Mutational analysis of a minibinder against an SMI1/KNR4 family protein

The target was an SMI1/KNR4 family protein from Streptomycetaceae.

Target sequence: MSRMPELPRLTEEDDLVRRLAAWAAETADDELAPVATSATLECAEEMFGLPLLPLLRRLYEEIADGGFGPGYGLTPLFHAGFGAVDGYPARIRSRSGGQPWWPRGVLPVLHWGGGRHAAVDCTSPRGSVLYYAPGVGQTGAADTWIVESESLAEWLESWMHGTRWQRKPGCHSRTPDGPILWDALSSRLGSAD

Starting minibinder sequence: MLEIELGDYTVYGAPSRRKNVYSLRVEDPDGDAVEYASEVTEEMKGMSEEDIVKKLAEEFLNQ

Here is the predicted structure of the unmutated complex.
Amino acid sequence: MSRMPELPRLTEEDDLVRRLAAWAAETADDELAPVATSATLECAEEMFGLPLLPLLRRLYEEIADGGFGPGYGLTPLFHAGFGAVDGYPARIRSRSGGQPWWPRGVLPVLHWGGGRHAAVDCTSPRGSVLYYAPGVGQTGAADTWIVESESLAEWLESWMHGTRWQRKPGCHSRTPDGPILWDALSSRLGSAD
Amino acid sequence: MLEIELGDYTVYGAPSRRKNVYSLRVEDPDGDAVEYASEVTEEMKGMSEEDIVKKLAEEFLNQ
Repeated sequence: MSRMPELPRLTEEDDLVRRLAAWAAETADDELAPVATSATLECAEEMFGLPLLPLLRRLYEEIADGGFGPGYGLTPLFHAGFGAVDGYPARIRSRSGGQPWWPRGVLPVLHWGGGRHAAVDCTSPRGSVLYYAPGVGQTGAADTWIVESESLAEWLESWMHGTRWQRKPGCHSRTPDGPILWDALSSRLGSAD
Repeated sequence: MLEIELGDYTVYGAPSRRKNVYSLRVEDPDGDAVEYASEVTEEMKGMSEEDIVKKLAEEFLNQ
């Protein structure tokens, strides 16, 4: 043994990423996609207009460019216009009834089906994970935004360990009054920046 | 990405990274759009990508 391996002290995040990689390999339909390259990640952050949340970036850089996780799996950064990032500029510019409807700095990272997404607020300190469901008829006006978790790490832990108490996304509220609605939407739509 | 017209809607579609899943976006003439993922059914296996996209979009629009 050369120097005693002072095994690097694993952060909680390093440990989480290692466990997620094992979980992704066990639960994938096929082989995991290659990890995103540094060039792909730089392009993604340029197109998104801000850095990805650090933990989210690590999922793409260290585990796979999508294809694992709950629902239809983490969306690859770029995929024929349907990637997490390559559709984002159009969402930000899109209008419904003349109004913006997608909040800035929020990345749709996973499909639940039927137009429902898990989305990460990359401007939040711990990576708030939101549940988004489009309303019937008109995009924006009747859309549902629920806080699933204030922490991307905790959200991933709950899916990986089966501590998720529900089978349906968006039903995470522990209050007698129902789900925790995301109340920052209007301030994020009205910002010029 | 395939682009097709379906009545007044424009439909975009492509195979997803997940097996037997397609990504779709359905836009109406006003520009309102929904983007979603959907599984390919056994009936659809063996169809062309264009026919799969059309059928999935028709099912979405007719509900």

All structures and binding outcomes described here were computational predictions, and none was measured.

The binder mutation G13M sharply decreased predicted affinity relative to the starting design. G13, on strand 2, had only grazed target F82, and with methionine there, no reliable bound arrangement emerged. So faint a contact did not explain the loss, although the position may lack room for a side chain.

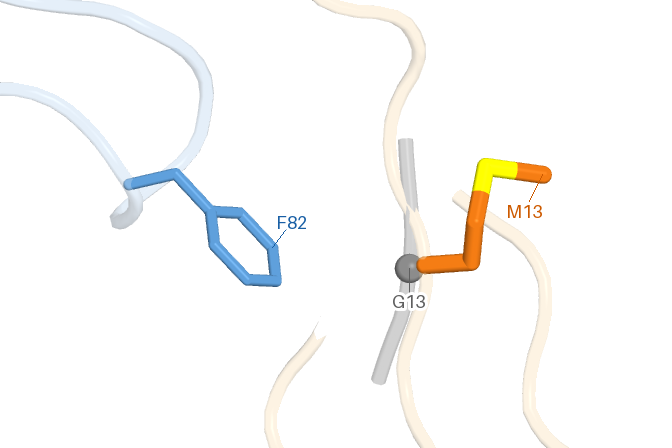
G13M beside target F82, with the old side chain in gray, the new one in orange and the target in blue. Throughout, dashed lines are the polar contacts of just the one model drawn; the discussion ignores those that don't recur across predictions.

Introducing R25F with A37L was predicted to diminish binding greatly. R25 on strand 3 had rested against target F82, and A37 on strand 4 against target Y72 and H111. The variant could not be placed with confidence. Leucine may have crowded a site suited to alanine, but neither mutation was tested alone.

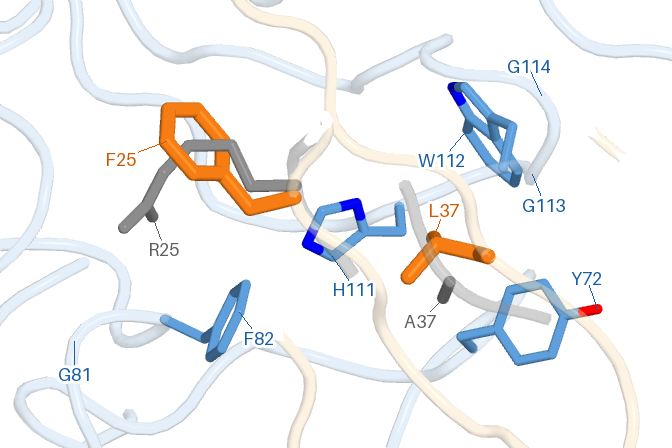
R25F and A37L overlaid on the earlier pose, near target Y72, F82 and H111.

With P15M, predicted affinity fell steeply. The backbone of P15, on strand 2, had hydrogen-bonded to target H79, whereas the variant had no well-defined binding mode. Proline restricts backbone rotation and may have held this segment in a shape suited to the target.

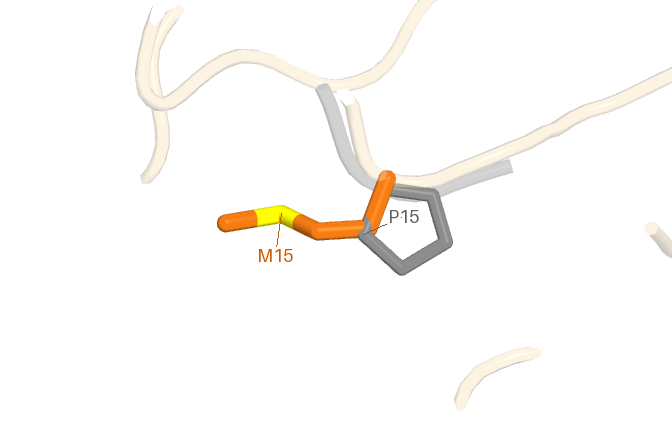
P15M, with the variant overlaid on the earlier pose.

A14G caused a large decrease in predicted affinity. The alanine, on strand 2, had packed against target F82, and the glycine variant gave no dependable complex. Removing the methyl group probably cost both nonpolar contact and strand rigidity. The starting design remained the current lead.

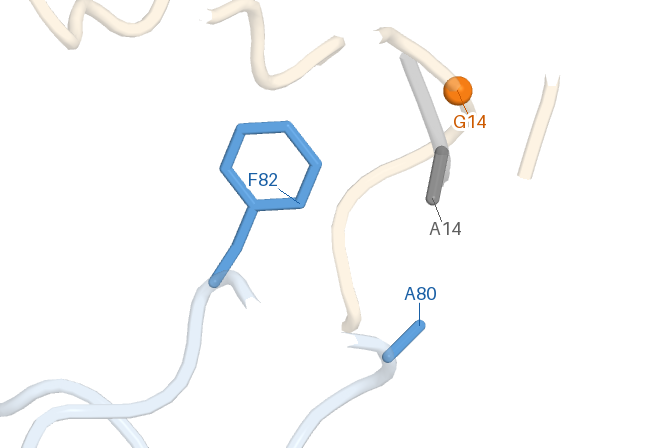
A14G with target A80 and F82.

The pair R17Y and E39D increased predicted affinity, and this variant became the current lead. Binder loop residue R17 had contacted target A33 and P76 and hydrogen-bonded to the backbone of target D65. Y17 instead lay against target G67, T75, P76 and H79 and bonded to the backbone of target Y72 and G73. Tyrosine plausibly suited this loop by combining a broad packing face with a hydroxyl.

On strand 4, the shorter D39 kept the packing of E39 against target Y72 and added a hydrogen bond to it. Elsewhere, binder R25 gained a hydrogen bond to target S94, while binder R18 lost its salt bridge to target D29. Either mutation could have driven the improvement.

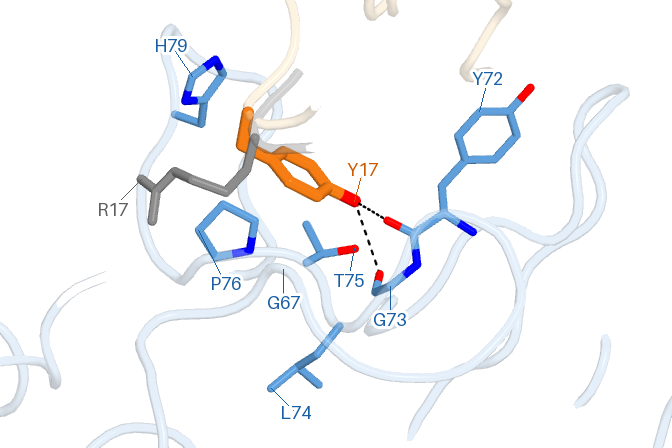
R17Y among target G67, Y72, G73, T75, P76 and H79.

S23L was predicted to boost binding over the current lead and was carried forward. Both residues at this strand 3 position packed against target F82, but leucine probably offered the aromatic ring a better nonpolar partner. Binder Y17 exchanged its hydrogen bond to target Y72 for one to target T75, and the salt bridge from binder R18 to target D29 returned. Binder R25 lost its bond to target S94.

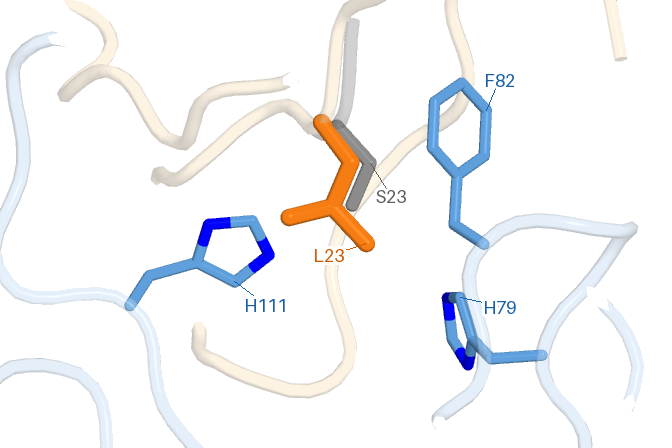
S23L near target H79, F82 and H111.

Combining G13V with D39Y lowered predicted affinity substantially. Valine, like glycine, made only marginal contact with target F82, while Y39 gave up the hydrogen bond and close packing of D39 with target Y72. Backbone bonds from binder D30 and A33 to target G97 and T139 also disappeared. The result fit a need for glycine at position 13, though the loss of aspartate could also account for it.

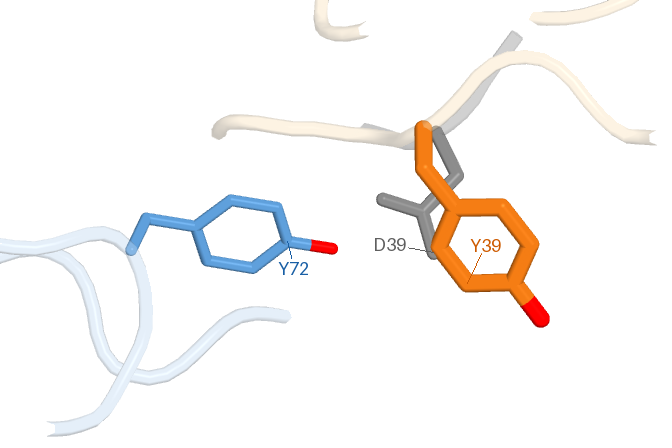
D39Y beside target Y72.

Predicted affinity increased with L24V and D32N, and both joined the current lead. Position 24 on strand 3 scarcely reached target F82 with either residue. On strand 4, D32 had hydrogen-bonded to target S96 and contacted target T139, whereas N32 packed against target R95 and S96 and bonded to the backbone of target G97 and G98. Binder G31 and A33 gained backbone bonds with target R95, replacing those from binder D30 and A33 to target G97 and T139. Unlike aspartate, asparagine can donate side-chain hydrogen bonds, which may have suited this glycine-rich loop, although a contribution from V24 was not excluded.

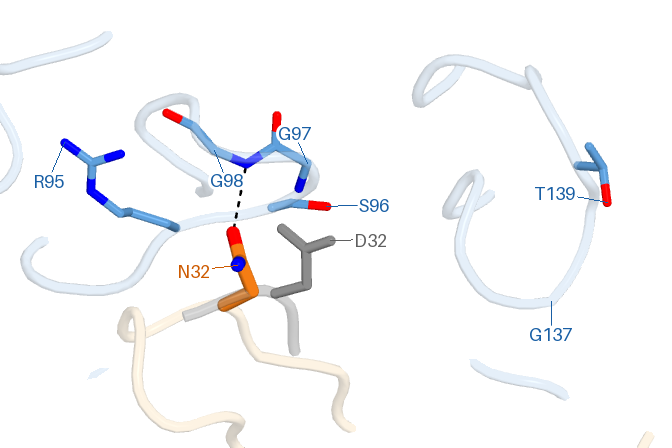
D32N with target R95, S96, G97, G98 and T139.

A variant carrying A14I and L23W had lower predicted affinity than the current lead. I14 kept the alanine's contact with target F82 and also reached target H79. L23 had by now packed against target F82 and H111, and W23 extended this to target T75, P76 and H79. However, binder Y17 lost its hydrogen bonds to target G73 and T75, suggesting that the added bulk disturbed the tyrosine's fit.

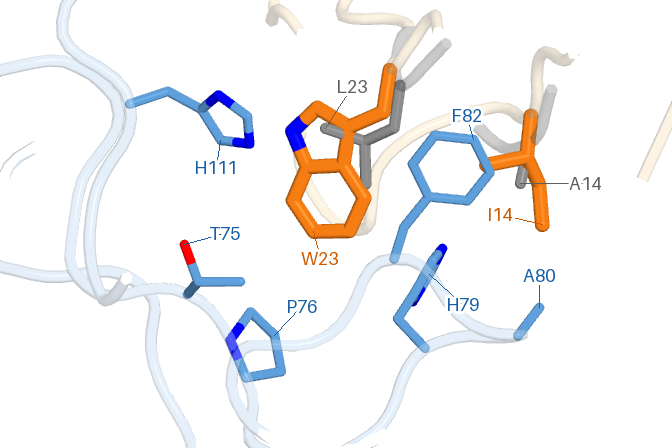
L23W and A14I near target T75, P76, H79, F82 and H111.

P15V together with N32W was predicted to diminish binding. V15 preserved the backbone bond to target H79. W32 spread across target S96, W101, P134 and Q138 to G140 and made its own backbone bond with target R95, but the asparagine's bonds to target G97 and G98 were gone. So were the bonds from binder G31 and A33 to target R95. Broader packing may not have compensated for that network, though losing proline could also have mattered.

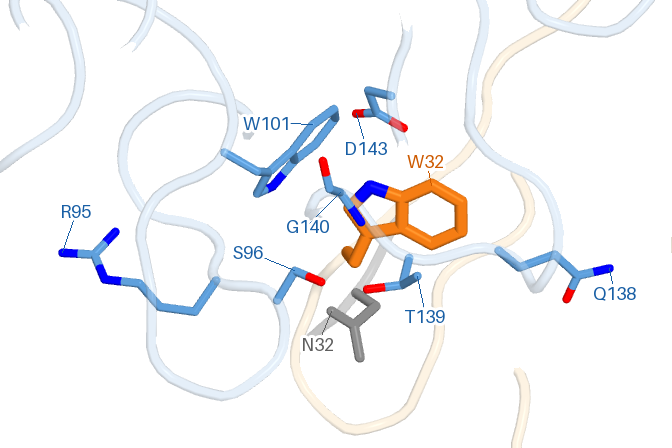
N32W among target R95, S96, W101, Q138, T139 and G140.

K19Y decreased predicted affinity. In the binder loop, K19 had packed against target D29 and D30, making a backbone hydrogen bond to the former and a salt bridge with the latter. Tyrosine retained only the packing against target D30. This acidic patch apparently favored a positive charge over an aromatic ring.

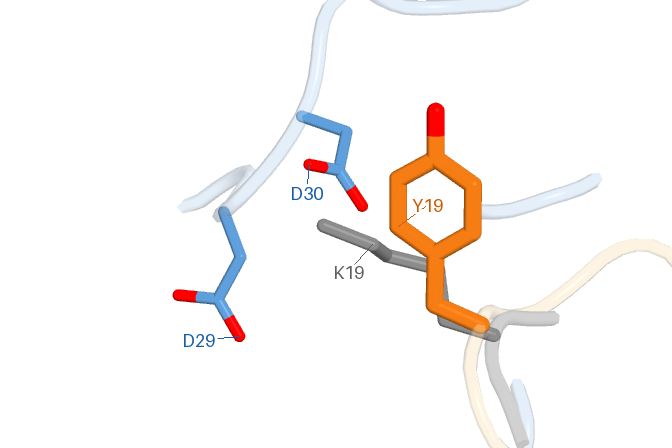
K19Y beside target D29 and D30.

When A33T was paired with F60L, predicted affinity dropped sharply. A33 had formed a backbone bond with target R95 and packed against target W101, whereas T33 merely brushed target S94 and W101. On helix 2, F60 had rested on target G114, but L60 only skimmed target G115. Both sites loosened, and binder Y17, K19 and N32 each lost a polar interaction, so the effect could not be assigned to one mutation.

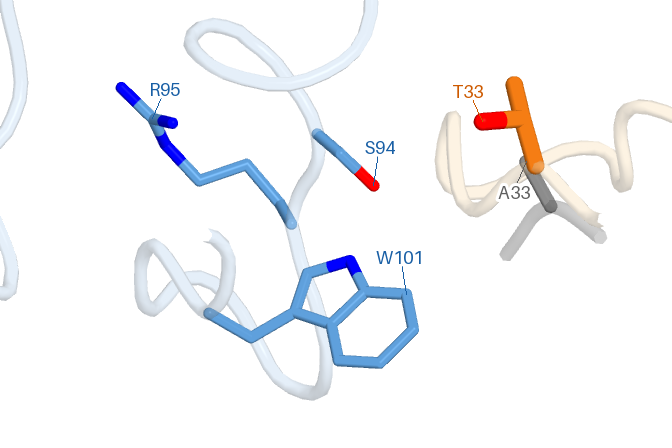
A33T with target S94, R95 and W101.

The Y36H variant was predicted to bind less tightly than the current lead. Tyrosine and histidine at this strand 4 position both lay at the margin of target H111, G114 and G115, so direct contacts did not explain the decrease. The effect may have been indirect, since binder G31 and N32 lost interactions with target R95.

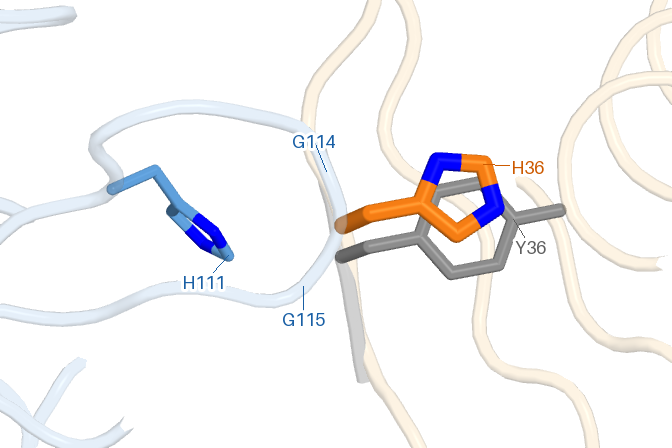
Y36H near target H111, G114 and G115.

E35K greatly decreased predicted affinity. On strand 4, E35 had formed a salt bridge with target R91 and packed against target W101. With lysine, the binder shifted on the target, leaving K35 in only faint contact with target P134, G135 and D143 and breaking the salt bridge from binder K19 to target D30. The charge reversal probably turned attraction to target R91 into repulsion.

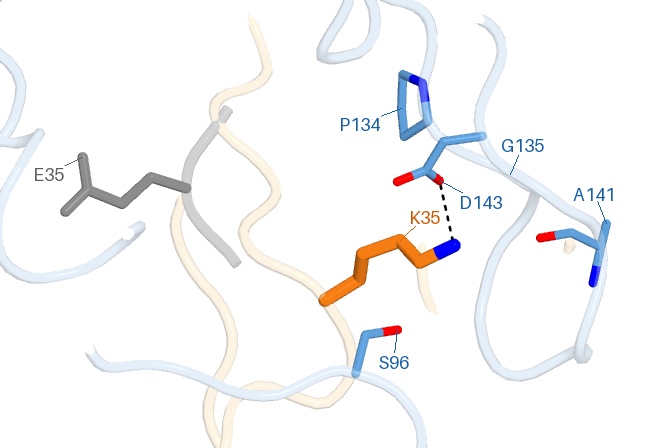
E35K near target P134, G135 and D143, with the old binder overlaid on the new pose.

E27R plus G31I was predicted to diminish binding. Position 27 on strand 3 made no consistent target contact with either residue. G31 on strand 4 had formed a backbone bond with target R95, whereas I31 only grazed target R95, Q138 and T139, and neighboring N32 lost its bond to target G97. Glycine may have allowed a backbone shape that isoleucine disfavors, though an indirect effect of R27 remained possible.

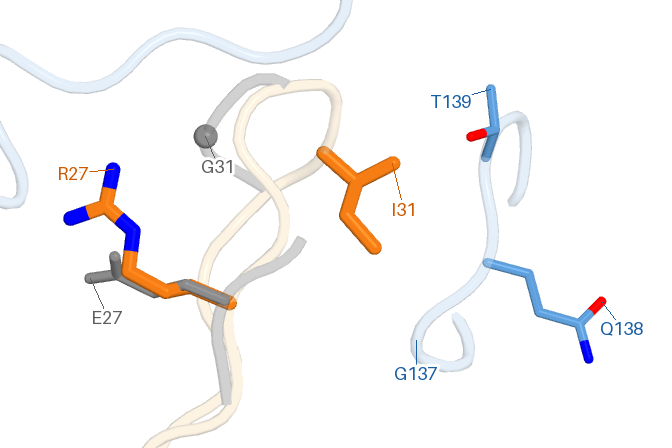
G31I and E27R with target G137, Q138 and T139, the old binder overlaid on the new pose.

S16A left predicted affinity essentially unchanged and was not retained. Both residues at this loop position had minimal contact with target H79, suggesting that the serine hydroxyl contributed little. Binder R18 traded packing against target G67 for hydrogen bonds to the backbone of target G67 and G71.

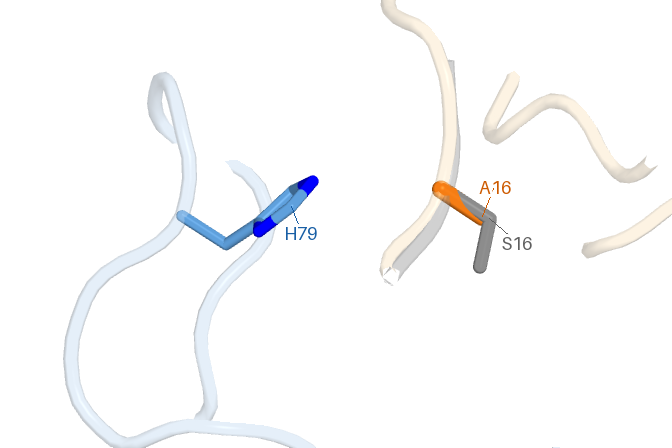
S16A beside target H79.

D30E combined with E35K produced a large fall in predicted affinity. Binder loop position 30 stayed at the fringe of target R95. K35 packed against target F82 and made a backbone bond to target H117, but it placed a positive charge near target R91, where the salt bridge had been. Because E35K alone had a similarly large effect, it was the likely cause.

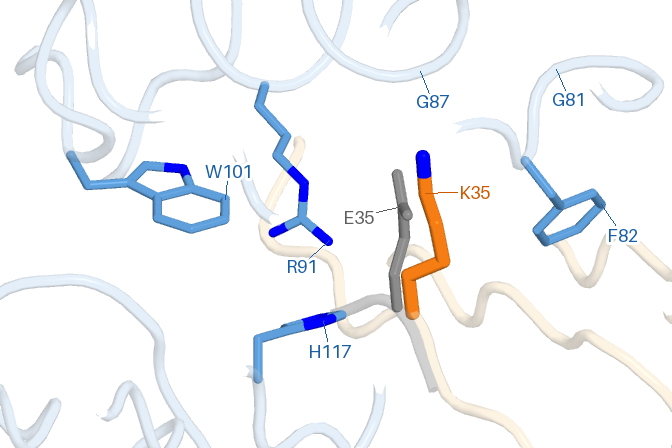
E35K among target F82, R91, W101 and H117.

The best design overall carried R17Y, S23L, L24V, D32N and E39D. Its interface was modelled with confidence, and its predicted affinity was far higher than that of the starting design.

Final minibinder sequence: MLEIELGDYTVYGAPSYRKNVYLVRVEDPDGNAVEYASDVTEEMKGMSEEDIVKKLAEEFLNQ

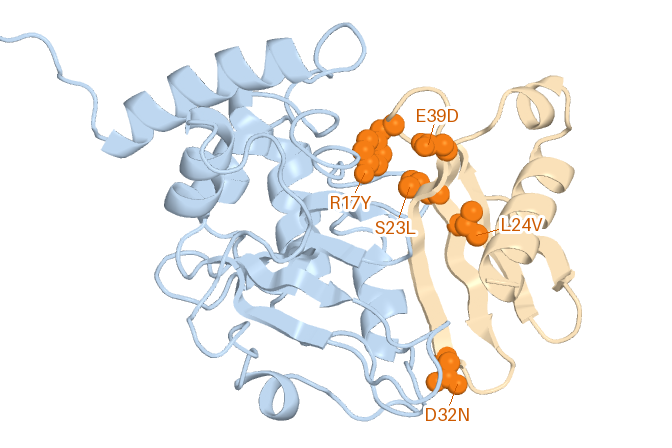
The final complex, with the target in pale blue, the binder in pale orange and side chains that differ from the start as orange spheres.

Taken together, the predictions favored modest nonpolar side chains around target F82, namely alanine at binder position 14 and leucine at 23, alongside binder M1 and R25. Along the target loop from G67 to H79, they favored an aromatic side chain able to hydrogen-bond at position 17 and a short acidic one at 39, although these were introduced together. Complementary charges were preferred at binder E35, facing target R91, and at binder K19, which joined binder R18 against target D29 and D30. The target loop from R95 to G98 was best matched by an amide at position 32 flanked by small residues at 31 and 33.

The predictions also favored keeping binder G13, P15 and Y36 and, on weaker evidence from paired mutations, A37 and F60. They disfavored lysine at 35, glycine at 14 and tyrosine at 19, as well as the variants with tryptophan at 23 or 32, in which wider contact came at the expense of existing hydrogen bonds.